# Tuning a minibinder against an RsmD family RNA methyltransferase

The target was an RsmD family RNA methyltransferase from Prevotellaceae, possibly a single domain of the protein, and the binder was a 91-residue miniprotein.

Target sequence: MGEGGASLHAAQQPDRDQRAFDFIFADPPYSLPNLPDIPQLVLQSGLLAPGGVFVFEHGKQNDFSSHPCFREHRAYGSVNFSIFTT

Starting binder: GRPYPPENLPPNEEGASLAQRVARILIALDIAEELAGLDTRAMREPVERFAYEHIAPPPSEPLSEAELDRLLDSYGVRALRRIYERVRNAQ

A model of the two together, with the target as the first chain:
């Protein structure tokens, strides 16, 4: 039902111009091709405001701990969240 | 309180149900508060109210992706969807 079949959420409503968000959560299905590219694309896009938090859901095969903005990893069974801050 | 069990979430292999996605959003908001001290009250209240009314206390009808997107509608969702389309089409 979402455009492109994958779902993304920004938890704070921006104004109508190109506003950065204080919080981003992305939960693409694990089958999405090139899923590991998403965190860098989001982080380089300017979508996350300084001091903001980006939470990215991924499977066990992904490891983002060497990314410069990486802050923490949390696991909930087979679901993994990588947390990025700026 | 937290009405969902964060310790063992079902995997998102081909897409999570709307209830699972709401649970994930609420966990992610908890993390944002814990790690960065973000004030998430304005973001959280509509999500929790929607979940309470449709998912948690009585048997509730299934949520559609469109209903969730409408309730959490934000300007940035379209930009993030464009990123997903780029990565999907990069091969």
């Amino acid at each position: 039902m979402g455009e492109g079949g994958a779902s993304l959420h920004a938890a704070q409503q921006p104004d109508r111009d190109q506003r950065a968000f204080d919080f981003i959560f992305a939960d693409p299905p694990y089958s999405l091709p090139n899923l590991p590219d998403i965190p860098q694309l989001v982080l380089q896009s300017g979508l996350l405001a300084p001091g903001g938090v980006f939470v990215f859901e991924h499977g066990k095969q992904n490891d983002f701990s060497s990314h410069p903005c990486f802050r923490e990893h949390r696991a909930y069974g087979s679901v993994n969240f990588s947390i990025f801050t700026t | 309180g937290r009405p969902y069990p964060p310790e063992n979430l079902p995997p998102n292999e081909e897409g999570a149900s709307l209830a699972q996605r709401v649970a994930r959003i609420l966990i992610a908001l908890d993390i944002a508060e814990e790690l960065a001290g973000l004030d998430t009250r304005a973001m959280r209240e509509p999500v929790e109210r929607f979940a309470y009314e449709h998912i948690a206390p009585p048997p509730s009808e299934p949520l559609s992706e469109a209903e969730l997107d409408r309730l959490l509608d934000s300007y940035g969702v379209r930009a993030l969807r464009r990123i997903y389309e780029r990565v999907r089409n990069a091969q």

The target's site combined hydrophobic strand residues (F23, F25, V55, F81, I83), charged residues (D27, E57, R74) and a nonpolar helical patch (I38, L41, V42). The binder's first helix lay across the strands, and its third helix met the patch.

Every structure and every effect on binding described here was computed, not measured. Each variant was made from, and compared with, the best design so far, called the parent.

## 1. L38E

L38E, when placed in the parent, unfavorably shifted predicted binding. The binder's loop leucine had rested against target D22 and V53, whereas glutamate only grazed target D22, G51 and G52, and the binder moved. Replacing nonpolar contact with a negative charge beside an aspartate was the likely cost. The parent was kept.

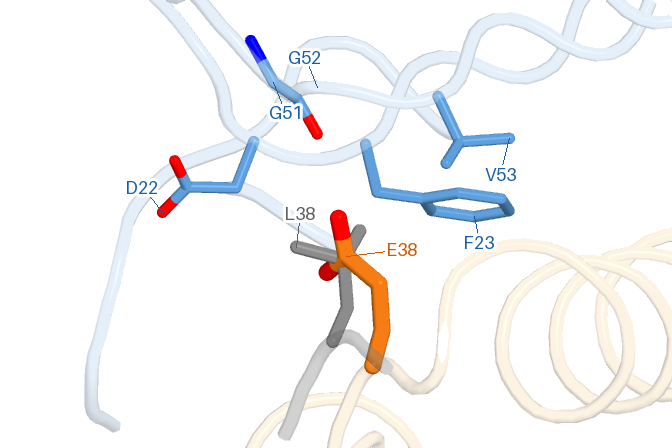
L38E is shown with the old side chain in gray, the new one in orange, and target D22, F23, G51, G52 and V53 in blue. Here and below, any dashes link polar atoms that lie close in one sampled model; the text counts only contacts that most of the models share.

## 2. R24Y+L72E+V87I

R24Y+L72E+V87I was worth a look because it impaired modelled binding. In the binder's first helix, Y24 still lay against target F25, E57 and F81 and added V79, but lacked arginine's salt bridge to E57. In the third helix, I87 lost valine's contacts with target L32, N34 and I38, while binder position 72 had no lasting contact either way. The pose changed, and either loss could have contributed. The variant was dropped.

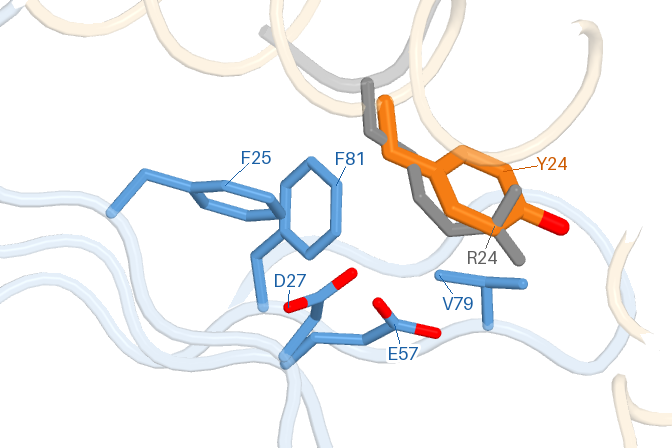
R24Y is shown with target F25, D27, E57, V79 and F81.

## 3. P57V

There was reason to expect that P57V made binding stronger. Neither residue at this binder strand position touched the target consistently, so contacts did not explain the gain. Valine favors extended backbones and has the amide hydrogen that proline lacks, so it may have made a more regular strand. This variant became the parent.

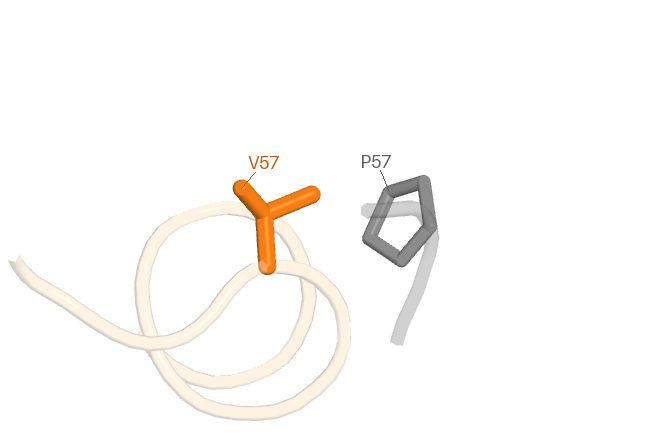
P57V is shown with the old binder laid onto the new pose and no target residue close enough to draw.

## 4. A56W+P58M+Y75P

Next to the parent, the A56W+P58M+Y75P variant was predicted to bind better. Binder positions 56 and 58 had made no persistent contact. In a shifted pose, W56 lay against target F25 and M58 against target F23, each also forming a backbone-to-backbone hydrogen bond with its partner. In the third helix, P75 gave up tyrosine's contact with target F23 and only brushed target D15 and Q18.

The new bonds suggested that the binder had paired with the edge of a target strand, although no single mutation could be credited. All three were carried forward.

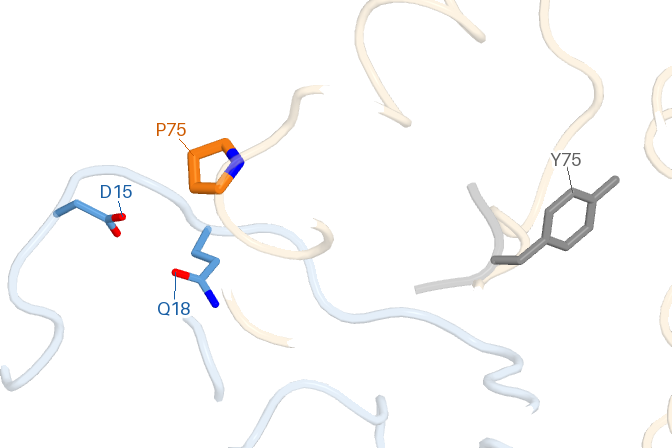
Y75P is shown near target D15 and Q18, with the old binder laid onto the new pose.

## 5. P6V+E53K+V87D

With P6V+E53K+V87D, computed affinity was lowered relative to the parent. In the binder's loops, V6 retained contact with target Y76, and K53 lost glutamate's faint touch on target D27. Binder D87 met target L32 and P33 instead of L32, N34 and I38. A carboxylate may have suited that largely nonpolar surface poorly, but its effect was not isolated. The parent stood.

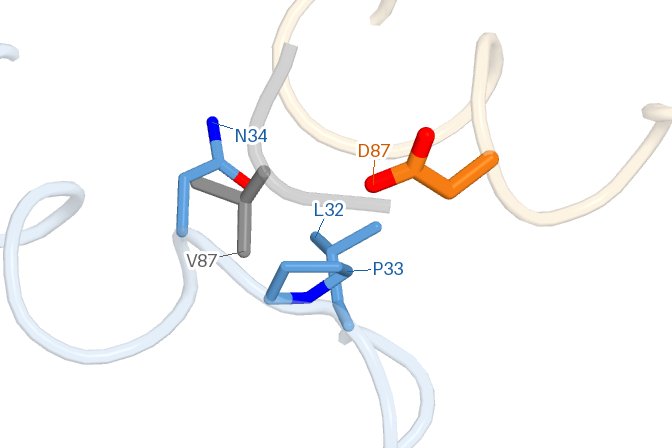
V87D is shown with target L32, P33 and N34, the old binder overlaid on the new pose.

## 6. E61S+I83Q

The E61S+I83Q variant was predicted to leave the binder far less able to bind. Loop residue S61 lost glutamate's salt bridge to target R19. In the third helix, isoleucine had nestled against target L41 and V42, but glutamine only skimmed L41 and S45, and the binder shifted. Losing both a charge pair and hydrophobic contact plausibly explained the drop. Neither mutation was kept.

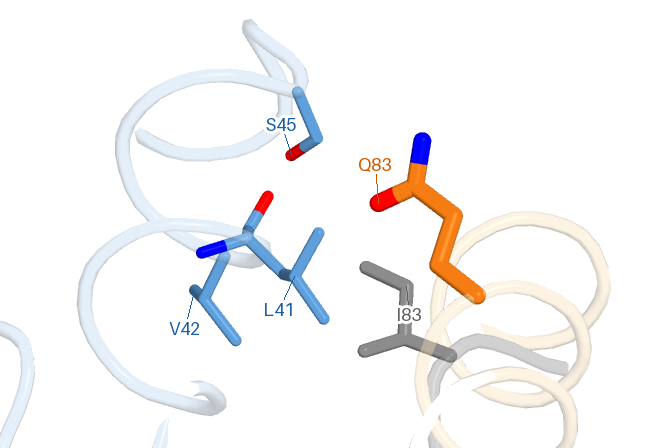
I83Q is shown with target L41, V42 and S45.

## 7. I31M+L35H+A36G

Placing I31M+L35H+A36G in the parent shifted modelled binding very unfavorably. All three lay in the binder's first helix. M31 preserved contacts with target V55, R74, F81 and I83; H35 stayed against target I83 and added a hydrogen bond to target E72; G36, like alanine, scarcely reached target V53.

The pose moved, and binder H54 lost its backbone hydrogen bond with target D27. A polar histidine at a hydrophobic contact or a helix-loosening glycine could have been responsible. The variant was set aside.

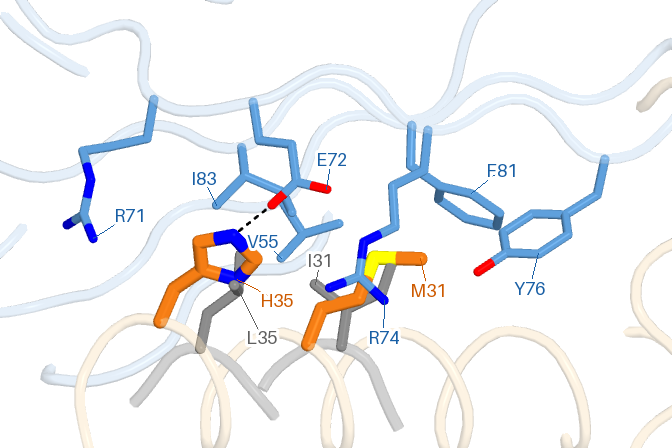
I31M and L35H are shown with target V55, R71, E72, R74, Y76, F81 and I83.

## 8. I83H

I83H deserved attention because it severely impaired predicted binding. Histidine abandoned isoleucine's contacts with target L41 and V42 and, in an altered pose, only grazed target P33 and N34. Contacts gained elsewhere, including a salt bridge from binder R21 to target D27, did not compensate. This lone mutation suggested that isoleucine's nonpolar shape anchored the third helix, and the parent was retained.

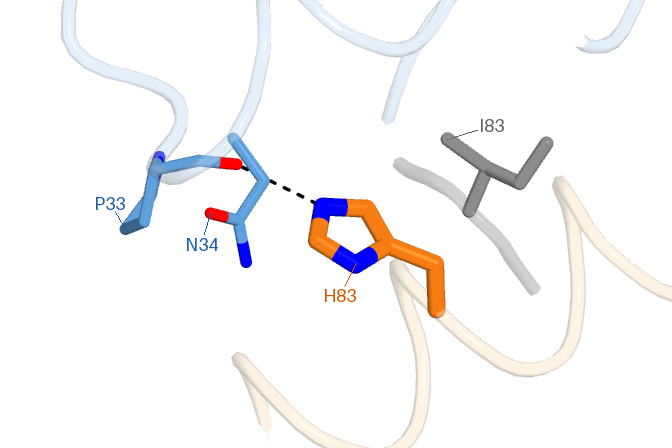
I83H is shown with target P33 and N34, the old binder laid onto the new pose.

## 9. W56E+S60A

W56E+S60A was expected to make binding weaker. In the binder's strand, E56 lost both tryptophan's packing and its backbone hydrogen bond with target F25. Loop residue A60 lost serine's marginal contacts with target R19 and D22, and the binder moved. Glutamate can make the same backbone bonds as tryptophan, so the aromatic side chain may have helped hold the strand in place. The parent was unchanged.

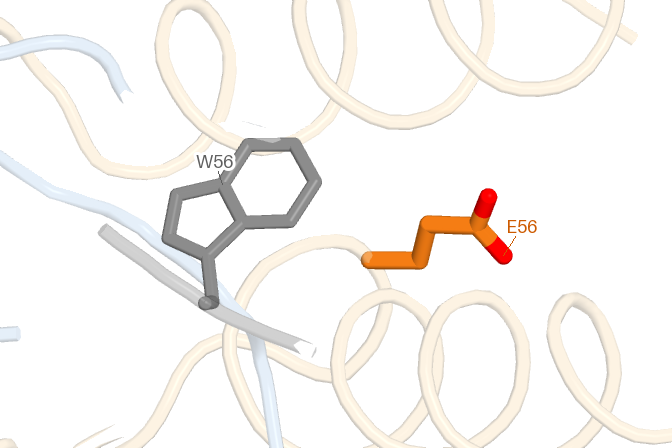
W56E is shown with the old binder overlaid on the new pose and no target residue near enough to draw.

## 10. W56A+V57P+M58D

Compared with the parent, the W56A+V57P+M58D variant bound worse in the model. These binder positions had touched target F25, F21 and F23, respectively. All three disengaged as the pose shifted, and backbone hydrogen bonds to target F23, F25 and D27 disappeared. Less hydrophobic surface and a strand-breaking proline probably undid the pairing together. None was adopted.

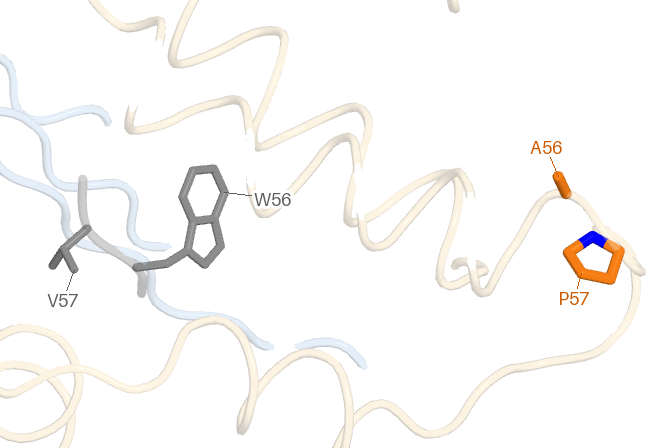
W56A and V57P are shown with the old binder laid onto the new pose and no target residue within drawing range.

## 11. L9I+E61W+I83M

For L9I+E61W+I83M, predicted affinity was greatly lowered relative to the parent. Binder loop residue I9 kept contact with target V79 and gained Y76, but lost a backbone hydrogen bond to target S78. W61 forfeited the salt bridge to target R19. Binder M83 still contacted target L41 and V42, though flexible methionine may have fitted less snugly than branched isoleucine. These effects could not be separated, and the variant was discarded.

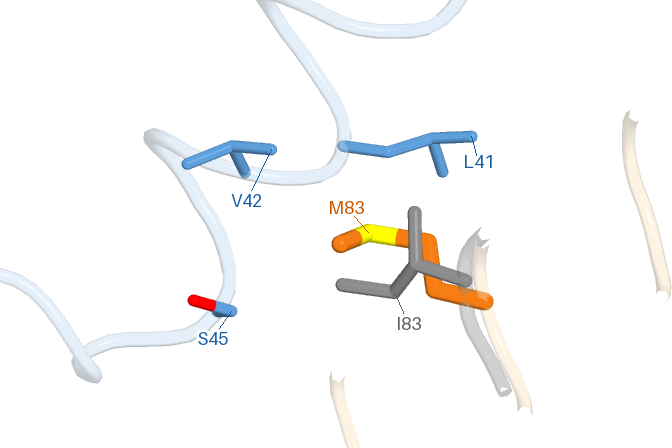
I83M is shown with target L41, V42 and S45.

## 12. I25K+I31M

The I25K+I31M variant was computed to leave the binder better able to bind. In the first helix, K25 traded isoleucine's contact with target F25 for a salt bridge to target D27. M31 remained against target V55, F81 and I83 but left R74. The binder's N-terminal loop also gained contacts with target P28, Y76 and F81.

With binder W56 already engaging target F25, a charge pair may have been more useful than further packing there, although neither mutation was tested alone. This variant became the parent.

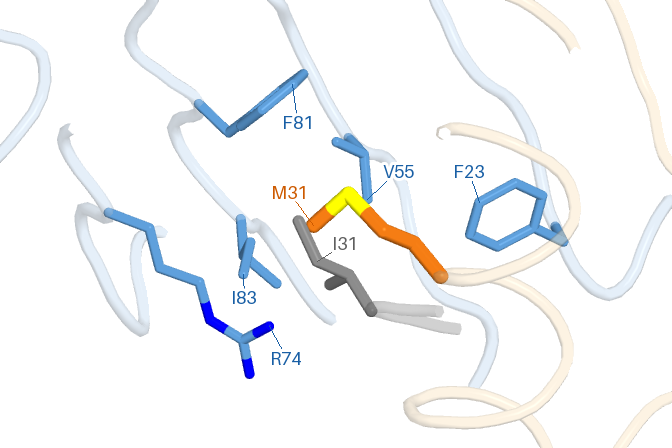
I31M is shown with target F23, V55, R74, F81 and I83.

## 13. E14K

Introduced into the parent, E14K shifted computed binding unfavorably. The binder's loop glutamate had leaned on target P29, which lysine hardly reached, and binder N12 also lost contact with that proline. No salt bridge to the target was broken, so the charge reversal may instead have unsettled the loop. Glutamate stayed.

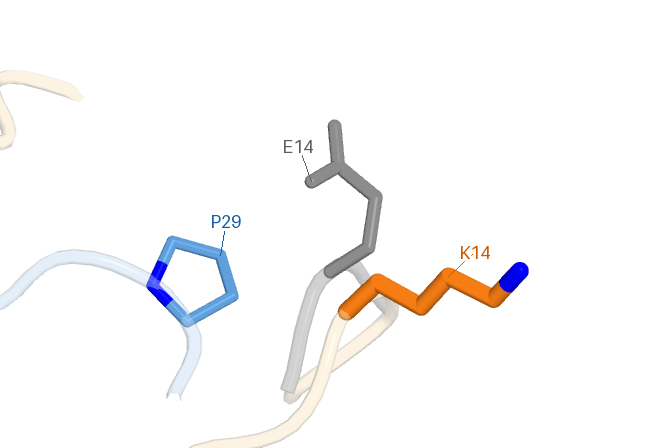
E14K is shown beside target P29.

## 14. E34M

E34M merited a look because it sharply impaired modelled binding. Glutamate in the binder's first helix had formed a salt bridge with target R74, whereas methionine made only glancing contact. Although binder M31 now reached that arginine, packing apparently could not replace the charge pair. The parent was kept.

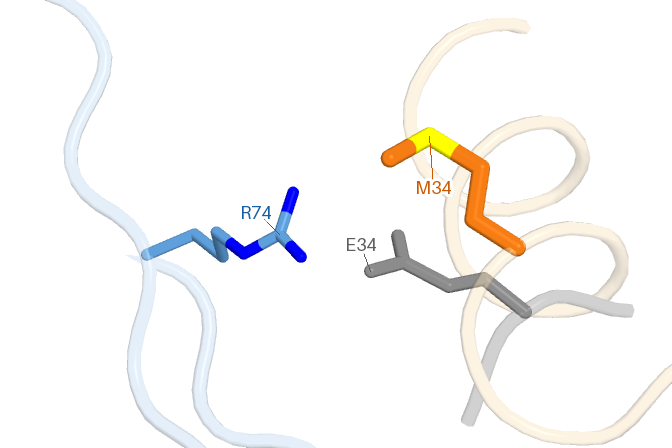
E34M is shown beside target R74, with the old binder overlaid on the new pose.

## 15. L80N

There were grounds to expect that L80N made binding weaker. Leucine in the binder's third helix had sat against target L47, which the polar asparagine scarcely touched. Losing this hydrophobic contact seemed to outweigh a new one between binder V57 and target I24. Leucine was retained.

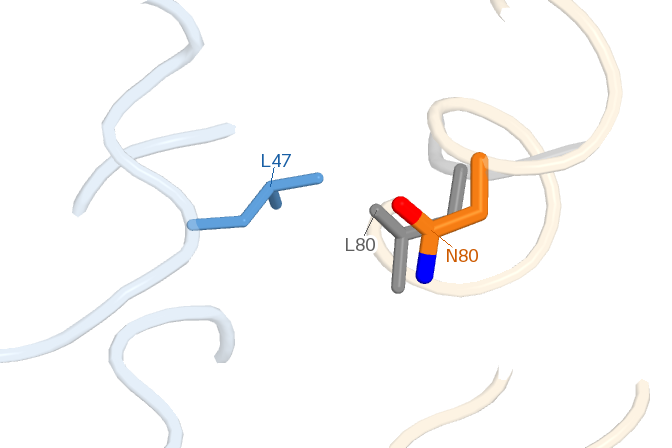
L80N is shown beside target L47.

## 16. R2K+R24F+A79L

Beside the parent, the R2K+R24F+A79L variant was predicted to bind worse. Binder position 2 made no lasting contact either way, and L79 in the third helix firmed up alanine's faint contact with target L47. Binder F24 touched target F25 and E57 but lost arginine's contact with D27 and salt bridge to E57. This echoed R24Y and pointed to the missing charge, though both came with other mutations. The variant was not kept.

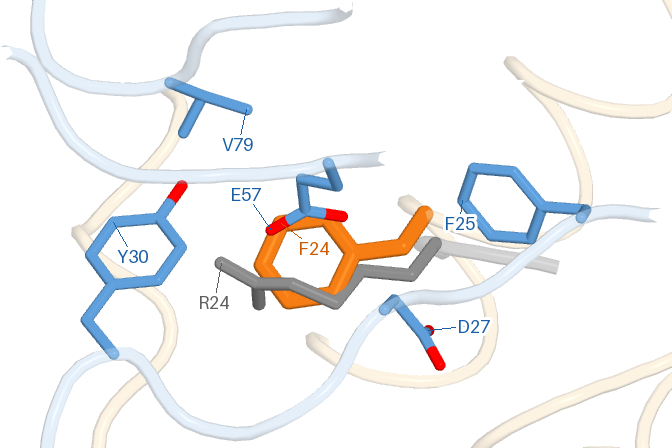
R24F is shown with target F25, D27, Y30, E57 and V79.

## What the predictions favored

The best design was variant 12, carrying I25K+I31M+A56W+P57V+P58M+Y75P, and its predicted binding was far better than that of the starting binder.

Final binder: GRPYPPENLPPNEEGASLAQRVARKLIALDMAEELAGLDTRAMREPVERFAYEHIWVMPSEPLSEAELDRLLDSPGVRALRRIYERVRNAQ

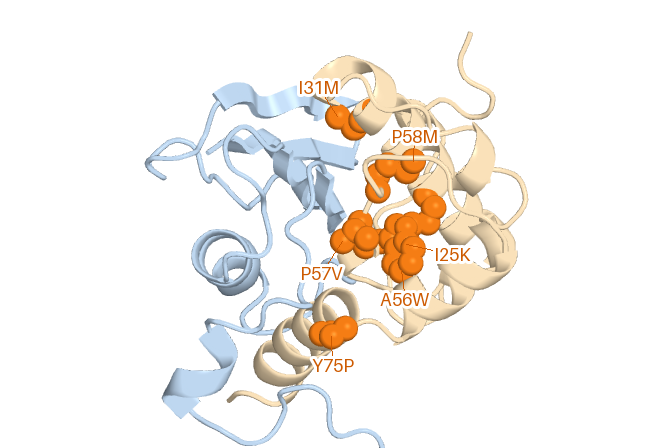
The final complex is shown with the target in pale blue, the binder in pale orange, and side chains that differ from the start as orange spheres.

The predictions favored a binder segment whose backbone paired with target D27, F25 and F23 through H54, W56 and M58, with bulky hydrophobic residues at 56 and 58 and valine rather than proline between them. In the first helix, they favored complementary charges: E34 for target R74 most clearly and, on evidence from combined mutations, R24 for target E57 and K25 for target D27. Nonpolar binder residues M31 and L35 covered the neighboring strands.

In the third helix, the model preferred isoleucine at 83 against target L41 and V42, leucine at 80 against target L47, and probably valine at 87 against target I38. The changes to avoid were polar residues at these hydrophobic positions or at binder L38, lysine in place of binder E14, disruption of the paired strand, and removal of salt-bridging side chains, possibly including binder E61, even when the replacement offered more nonpolar surface.